# Nanobody design against a Tse2 toxin domain

The target was a Tse2 ADP-ribosyltransferase toxin domain-containing protein from Microbulbifer.

Target sequence: MSGNELYITYEELLKLEGFSSSSTGMIQAQGIDTMYLDDIQVIIANAKGVQALDREAINKLPLTGWVCRFPASMHPPHGLKLVRTDDHHFTIAPTRNMSLRKFETLVKELTVSAITIFKKQGRAV

Starting nanobody, numbered sequentially along the chain: DVQLVESGGGLVQPGGSLRLSCAASESTFSKYPMAWYRQGPGEQRELVAVILIDGRTDYADSVKGRFTISRDNAKNMVYLLMSNLRPEDTAVYYCNRFFREPWGQGTQVTVSS

Co-folded model of the target and the binder:
């Protein structure tokens, strides 16, 4: 596994929460491919999903906002996998096609394993 | 299955104080980070305070130094002590496990002279 602590921004997590609300309009899970099977939106298992960062990447991000920190020993729940996308970036992705609602539920379950939730300051001007 | 009942809101003058309470029905309450959120008129729900399982806390910049989150795990209670309240603190306040549903009905806080 990565052997590194991982960081997921709250804004990345929020992209999943507002799925049913069009007024917040941000159900664009950027980098997530979906399709409809009948009336059910399904996330495609193609190694895309929720972005996670290592310490180096989160420290360089100019974000001011809330961040979840996960221990290096973190294992995703059954149905999710951790995929390294480059040296400092990872994706929490579904292991198989599933409803988007189920994927959202599994990601929320993962947040139970967060050891720290903190307010990150962006870079000084 | 998890029920959250917020209370303690009301009408208060600027500079005043309120203590909000959150009662959770779940017996495993102490195993989760807890948070307070607020939603003002026409605004999105904002995370204002979090308290971790080990007792560490953090706050939104807009309330830091004025609000204090605490928890009583034996009673499944979370509190938000709000001091030096300002009109922009007017909102419905919700408690929840961090990044989880369901939401309670919330408790209205109105800061007005």
């Amino acid at each position: 596994m990565s052997g590194n602590e991982l960081y997921i921004t709250y804004e990345e997590l929020l992209k999943l929460e507002g799925f049913s609300s069009s007024s917040t309009g941000m159900i664009q899970a950027q980098g997530i491919d979906t399709m409809y099977l009948d009336d059910i939106q399904v996330i495609i298992a193609n190694a895309k999903g929720v972005q996670a960062l290592d310490r180096e990447a989160i420290n360089k991000l100019p974000l001011t906002g809330w961040v979840c920190r996960f221990p290096a020993s973190m294992h995703p729940p059954h149905g999710l996998k951790l995929v390294r996308t480059d040296d400092h970036h990872f994706t929490i992705a579904p292991t198989r096609n599933m409803s988007l609602r189920k994927f959202e539920t599994l990601v929320k379950e993962l947040t139970v394993s967060a050891i720290t939730i903190f307010k990150k300051q962006g870079r000084a001007v | 299955d998890v029920q959250l009942v917020e209370s303690g809101g009301g009408l208060v003058q600027p500079g005043g104080s309120l203590r909000l309470s959150c009662a959770a029905s779940e017996s495993t309450f102490s195993k989760y980070p807890m948070a307070w959120y607020r939603q003002g008129p026409g605004e999105q729900r904002e995370l204002v305070a979090v308290i971790l399982i080990d007792g560490r806390t953090d706050y939104a910049d807009s309330v830091k130094g004025r609000f204090t989150i605490s928890r009583d795990n034996a009673k499944n209670m979370v509190y938000l002590l709000m001091s030096n309240l300002r009109p922009e603190d007017t909102a419905v306040y919700y408690c929840n496990r961090f990044f989880r549903e369901p939401w309670g009905q919330g408790t209205q806080v109105t800061v007005s002279s």

All structures were predicted by computer, and each outcome was calculated from the modelled interface rather than measured.

## Candidate 1

The binder replacements Lys31→Arg, Asp54→Asn and Asp58→Asn were together predicted to strengthen binding over the starting design. In CDR2, Asp58 had rested against target Trp66 and Phe118 and hydrogen-bonded to the Lys119 backbone. Asn58 kept both aromatic neighbours, added target Ile117, and bonded instead to Thr116 and the Ile117 backbone. An amide can both donate and accept hydrogen bonds, which may suit this target strand. Binder Arg31 and Asn54 made only glancing contacts, but no replacement was tested alone. All three were carried forward as the reference, the best design so far.

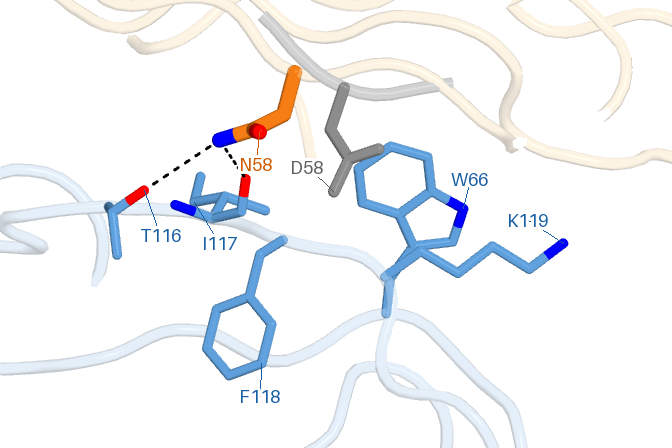
Asp58→Asn, with the old side chain gray, the new one orange, and target Trp66, Thr116, Ile117, Phe118 and Lys119 blue. Throughout, dashed lines are the polar contacts of just the one model drawn; some don't hold up in repeat predictions, and the text doesn't count them.

## Candidate 2

With Ile53→Gly and Phe99→Met, predicted binding was stronger, and this candidate became the reference. In CDR3, Phe99 had lain against target Leu13, Leu16, Glu104 and Lys108. Met99 contacted target Tyr10, Leu13, Leu14 and Lys108, and its backbone hydrogen-bonded to Lys108. Flexible methionine may fit these helical residues better than a rigid ring. Gly53 gave up a faint contact with target Val112, while binder Arg31 gained a salt bridge to target Glu109, so either replacement could have contributed.

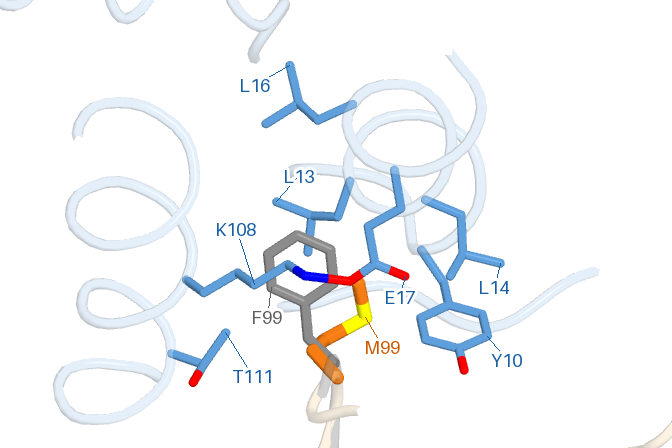
Phe99→Met among target Tyr10, Leu13, Leu14, Leu16 and Lys108.

## Candidate 3

Pro33→His with Leu52→Phe scored far below the reference. In CDR1, His33 kept target Ile117 and bonded to the Ala114 backbone, but lost proline's contact with Thr111. In CDR2, Leu52 had covered target Ala114 through Ile117, whereas Phe52 reached only Thr116 and Ile117. Binder Met99 also lost its hydrogen bond to target Lys108. The larger rings may have disturbed a close fit along the strand.

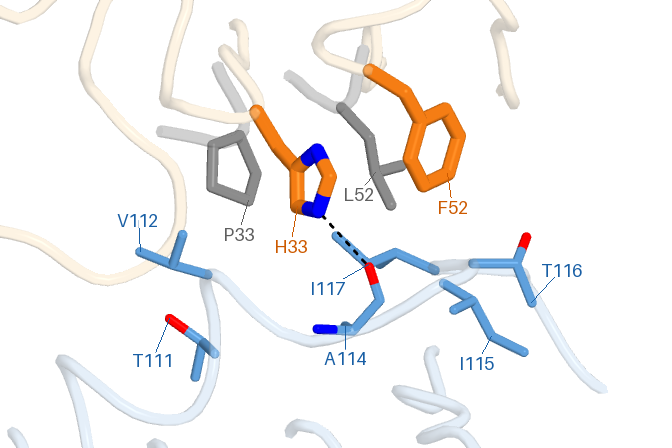
Leu52→Phe and Pro33→His beside target Thr111, Val112 and Ala114 through Ile117.

## Candidate 4

Leu52→Phe and Arg56→Ser were predicted to weaken binding greatly. The binder could not be placed reliably, so its new contacts were unknown. In the reference, Arg56 had hydrogen-bonded to the backbone of target Ile115 and leaned on Thr116, the same stretch that binder Leu52 covered. Serine was probably too short to do likewise, though the phenylalanine could also have been responsible.

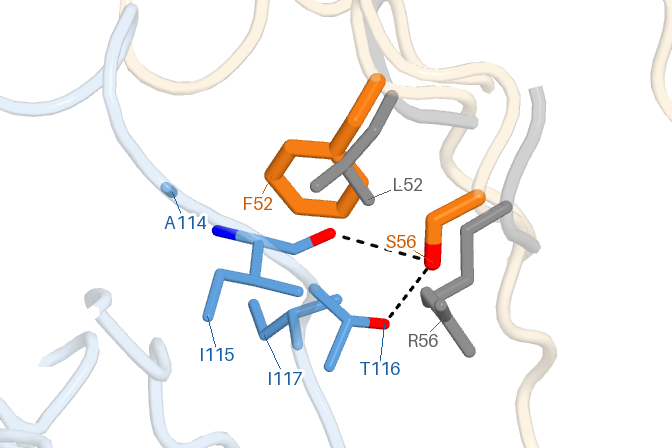
Leu52→Phe and Arg56→Ser with target Ala114 through Ile117.

## Candidate 5

Predicted binding was far weaker with Tyr32→Ser, Val50→Tyr and Leu52→Trp, and no dependable complex emerged. Binder Tyr32 had contacted target Val112 and hydrogen-bonded to Glu109, while binder Val50 had sat against target Trp66 and Ile117. Since Val50 and Leu52 both met target Ile117, two large aromatics in their place may have overcrowded that surface.

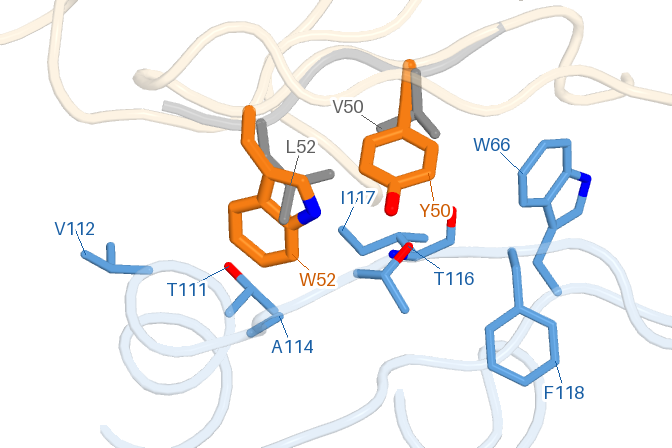
Leu52→Trp and Val50→Tyr laid onto the reference pose, near target Trp66, Ala114, Thr116 and Ile117.

## Candidate 6

The pair Val50→Thr and Phe98→Glu was predicted to destabilize the complex severely, leaving the binder's position uncertain. Phe98 in CDR3 had nestled among target Tyr10, Cys68, Thr111 and Ile117. Burying a carboxylate in this largely nonpolar patch would probably be costly. Threonine preserved valine's shape but added a hydroxyl at another hydrophobic contact.

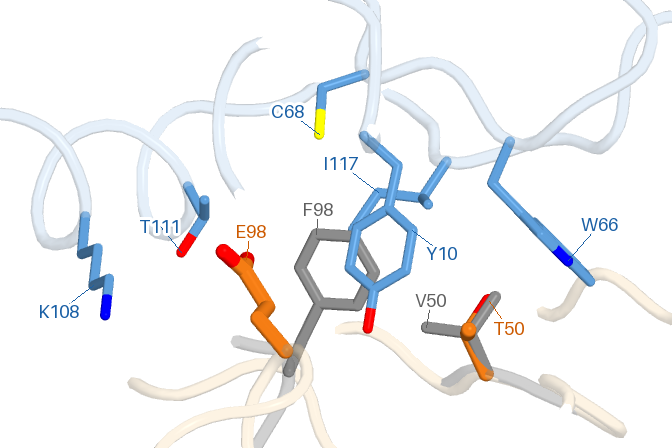
Phe98→Glu and Val50→Thr superimposed on the reference pose, with target Tyr10, Trp66, Cys68, Thr111 and Ile117.

## Candidate 7

Phe98→Lys and Glu101→Ser scored far below the reference and gave no trustworthy binding arrangement. Binder Glu101 had been near the like-charged target Glu17, so serine could have relieved some repulsion. Any such benefit was outweighed, most plausibly by exchanging the ring at position 98 for a charged chain.

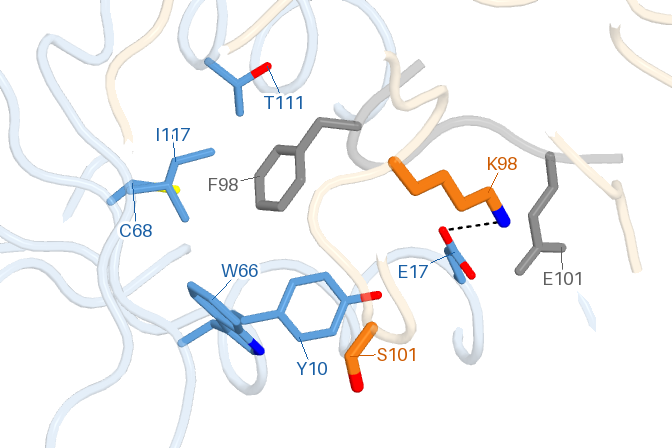
Phe98→Lys and Glu101→Ser with target Tyr10, Glu17, Cys68, Thr111 and Ile117.

## Candidate 8

Combining Leu52→Ile with Phe98→Glu made predicted binding much weaker. The model was too uncertain to assign new contacts. Isoleucine kept position 52 hydrophobic, although it branches differently. Charge at binder position 98 had now accompanied large losses alongside three different replacements, which suggested that the patch around target Cys68 and Ile117 needed a nonpolar partner.

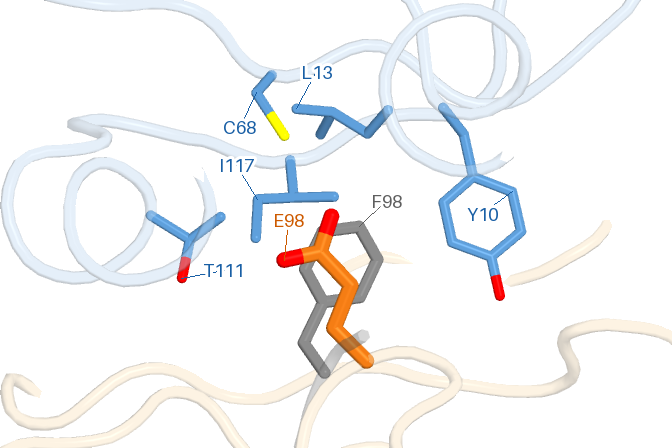
Phe98→Glu laid onto the reference pose, among target Tyr10, Leu13, Cys68, Thr111 and Ile117.

## Candidate 9

Tyr32→Phe, Asn54→Leu and Tyr59→His left predicted binding essentially unchanged, and the reference was retained. Phe32 stayed against target Val112 but lacked the hydroxyl that had bonded to Glu109. Leu54 lost a marginal contact with target Ile115, and His59 still brushed target Trp66 but no longer Lys119. The hydrogen bond and these peripheral contacts appeared dispensable, unless small shifts elsewhere compensated.

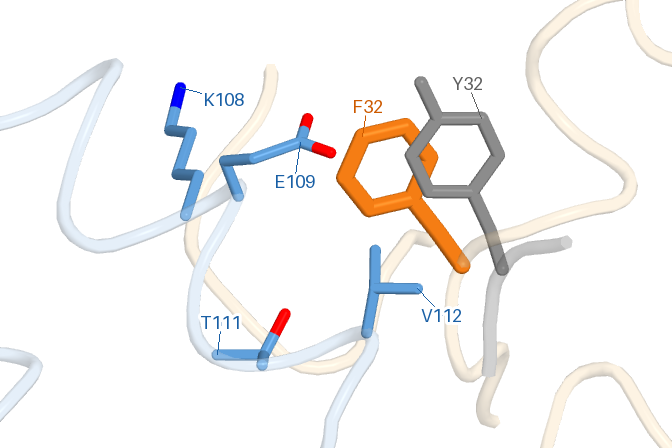
Tyr32→Phe beside target Lys108, Glu109, Thr111 and Val112.

## Candidate 10

The candidate carrying Arg56→Lys, Tyr59→Val and Phe98→Tyr scored below the reference. Lys56 only grazed target Ile115 and Thr116, losing arginine's hydrogen bond to the strand backbone. Tyr98 retained all of phenylalanine's partners, and Val59 remained peripheral. The missing bond offered the most visible explanation, implying that positive charge alone was insufficient at position 56, though the other replacements may also have had a cost.

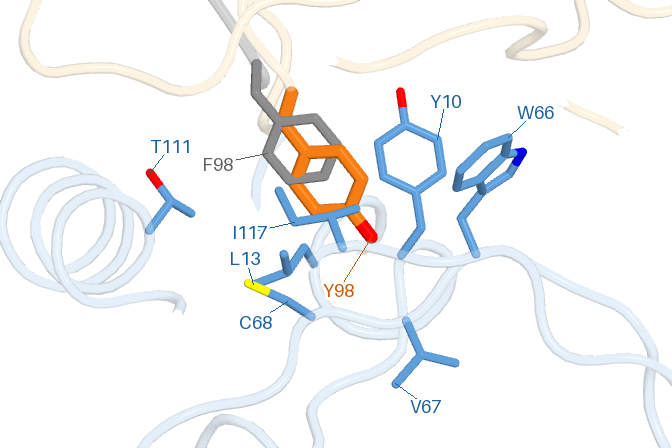
Phe98→Tyr among target Tyr10, Trp66, Cys68, Thr111 and Ile117.

## Candidate 11

Pro33→Tyr and Met99→Asp were predicted to weaken binding sharply, and the binder found no convincing placement. Compact Pro33 had fitted against target Thr111 and Ile117, where tyrosine may have been too bulky. Aspartate at position 99 would have brought a charge toward target Leu13 and Leu14, a poor chemical match for the surface methionine had covered.

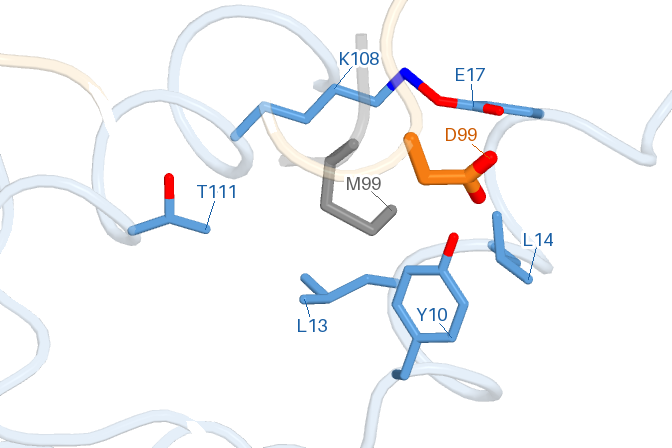
Met99→Asp overlaid on the reference pose, with target Tyr10, Leu13, Leu14, Glu17 and Lys108.

## Candidate 12

With Tyr32→Leu and Leu52→Tyr, predicted binding was far weaker. No reliable geometry showed what became of the old contacts with target Glu109, Val112 and Ala114 through Ile117. Every candidate with an aromatic at binder position 52 had fared very poorly, consistent with limited room there, although each had also carried another replacement.

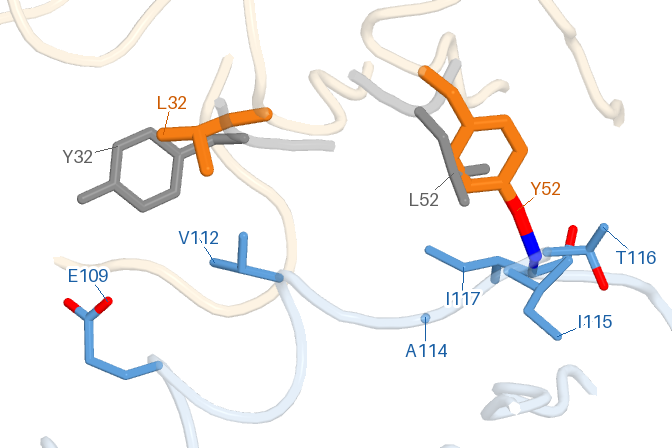
Leu52→Tyr and Tyr32→Leu with target Glu109, Val112 and Ala114 through Ile117.

## Candidate 13

Asn58→Thr plus Phe98→Leu was predicted to destabilize the complex greatly. Thr58 kept the bond to the target Ile117 backbone but lost the Thr116 bond and the Phe118 contact. Leu98 still met target Tyr10 and Ile117, gaining a backbone hydrogen bond to Tyr10, but no longer reached Cys68 or Thr111. Binder framework residue Leu47 also lost its backbone bond to target Trp66. Broadly similar chemistry was apparently insufficient when the side chains had less reach.

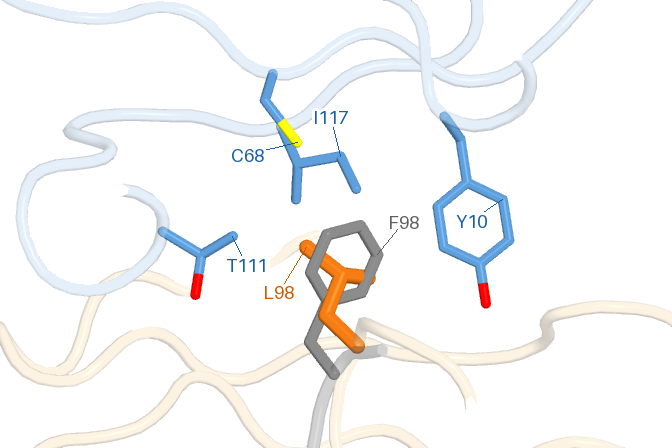
Phe98→Leu among target Tyr10, Cys68, Thr111 and Ile117.

## Candidate 14

Predicted binding was weaker after Tyr59→Ile and Arg97→Asn. Ile59 skimmed target Trp66 much as tyrosine had, and Asn97 lightly touched target Lys108 where arginine had had no steady partner. These direct contacts explained little. The effect may have been indirect: despite new bonds to target Tyr10, binder Leu47 and Asn58 lost their hydrogen bonds to target Trp66 and Thr116, respectively.

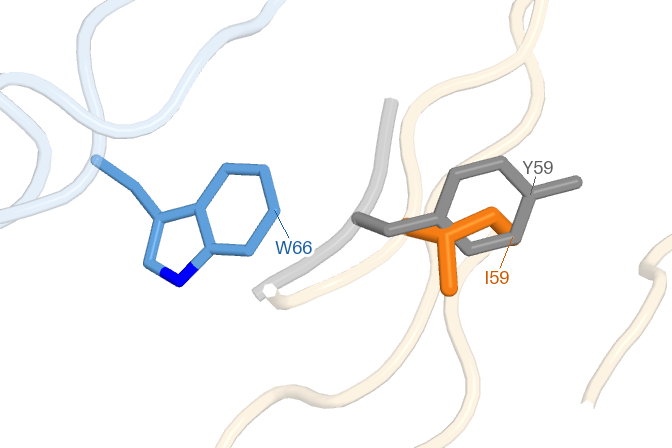
Tyr59→Ile beside target Trp66.

## Candidate 15

Pro33→Lys together with Asn58→Ser scored far below the reference. Lys33 hydrogen-bonded to the target backbone at Thr111, Val112 and Ala114, but neighbouring binder Arg31 lost its salt bridge and binder Tyr32 left target Val112. Ser58, like Thr58 earlier, lost target Thr116 and Phe118. The added hydrogen bonds seemingly could not repay the disruption of CDR1 and the reduced contact at position 58.

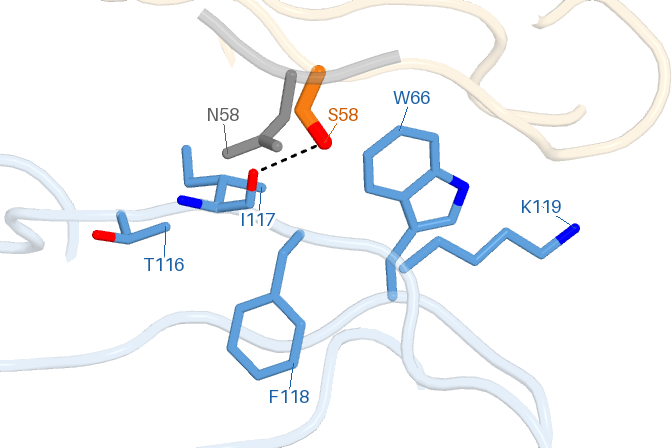
Asn58→Ser with target Trp66, Thr116, Ile117, Phe118 and Lys119.

## Candidate 16

Thr57→Ala and Arg100→Gly were predicted to stabilize the complex, and both entered the reference. Neither position had a steady target contact before or after. Binder Leu47 gained target Tyr10, while binder Pro33 lost target Thr111 and binder Leu52 lost target Ala114 and Thr116. The contacts did not explain the gain, though the smaller residues may have let the loops settle more comfortably.

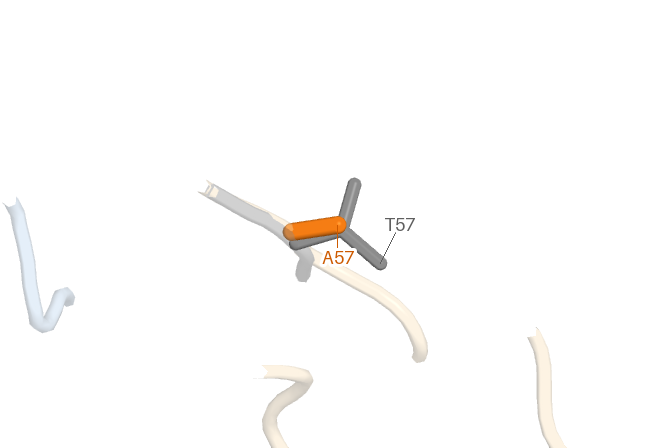
Thr57→Ala, with no target residue near enough to be drawn.

## Candidate 17

Arg31→Lys with Glu101→Asp scored about level with the new reference and was not adopted. Lys31 preserved the salt bridge to target Glu109 but lost the Val112 contact. Binder Glu101 had been close to target Glu17, whereas Asp101 formed a salt bridge with target Lys108 and approached target Glu104. One repulsion thus replaced another, and the remaining gains and losses may have cancelled.

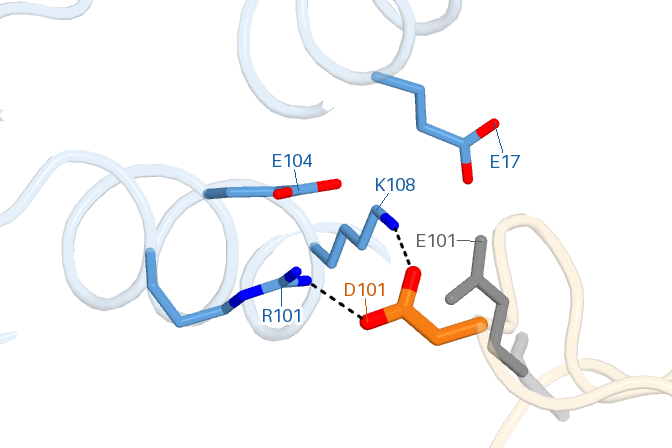
Binder Glu101→Asp with target Glu17, Arg101, Glu104 and Lys108.

## Final design

Candidate 16 was the best overall, with predicted binding far stronger than at the start and a confidently modelled interface. It carried Lys31→Arg, Ile53→Gly, Asp54→Asn, Thr57→Ala, Asp58→Asn, Phe99→Met and Arg100→Gly.

Final sequence: DVQLVESGGGLVQPGGSLRLSCAASESTFSRYPMAWYRQGPGEQRELVAVILGNGRANYADSVKGRFTISRDNAKNMVYLLMSNLRPEDTAVYYCNRFMGEPWGQGTQVTVSS

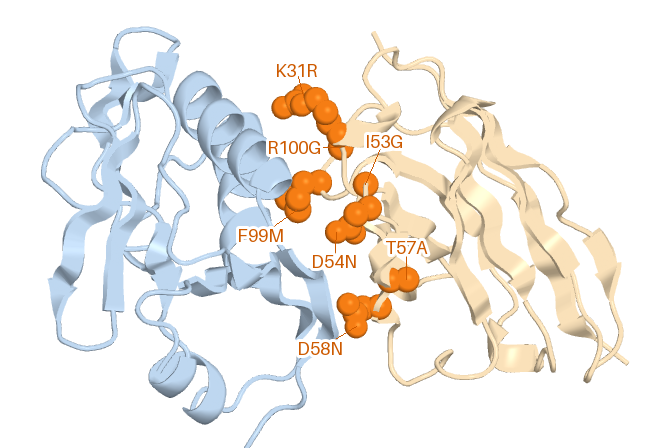
The whole final complex, with the target pale blue, the binder pale orange and side chains that differ from the start as orange spheres.

## What the predictions favored

The predictions favored a close hydrophobic fit around target Tyr10, Trp66 and Ile117, supported by hydrogen bonds along the Ile115 to Ile117 strand. Because replacements always came in groups, the preferences at single positions remained inferences.

In CDR3, the preferred residues were Phe98, whose ring spanned target Tyr10, Cys68, Thr111 and Ile117, and flexible, nonpolar Met99 against target Leu13 and Leu14. Modestly sized binder Pro33, Val50 and Leu52 surrounded target Ile117, and framework Leu47 covered target Tyr10 and Trp66. Binder Arg56 and Asn58 supplied polar groups with the reach to bond to the strand. The edge was more tolerant: binder position 31 paired with target Glu109 as arginine or lysine, and position 32 met target Val112 as tyrosine or phenylalanine.

The predictions argued against charge at binder positions 98 and 99, larger residues at 33, aromatics at 50 and 52, and shorter side chains at 56, 58 and 98. Extra hydrogen bonds did not rescue candidates that gave up these central contacts.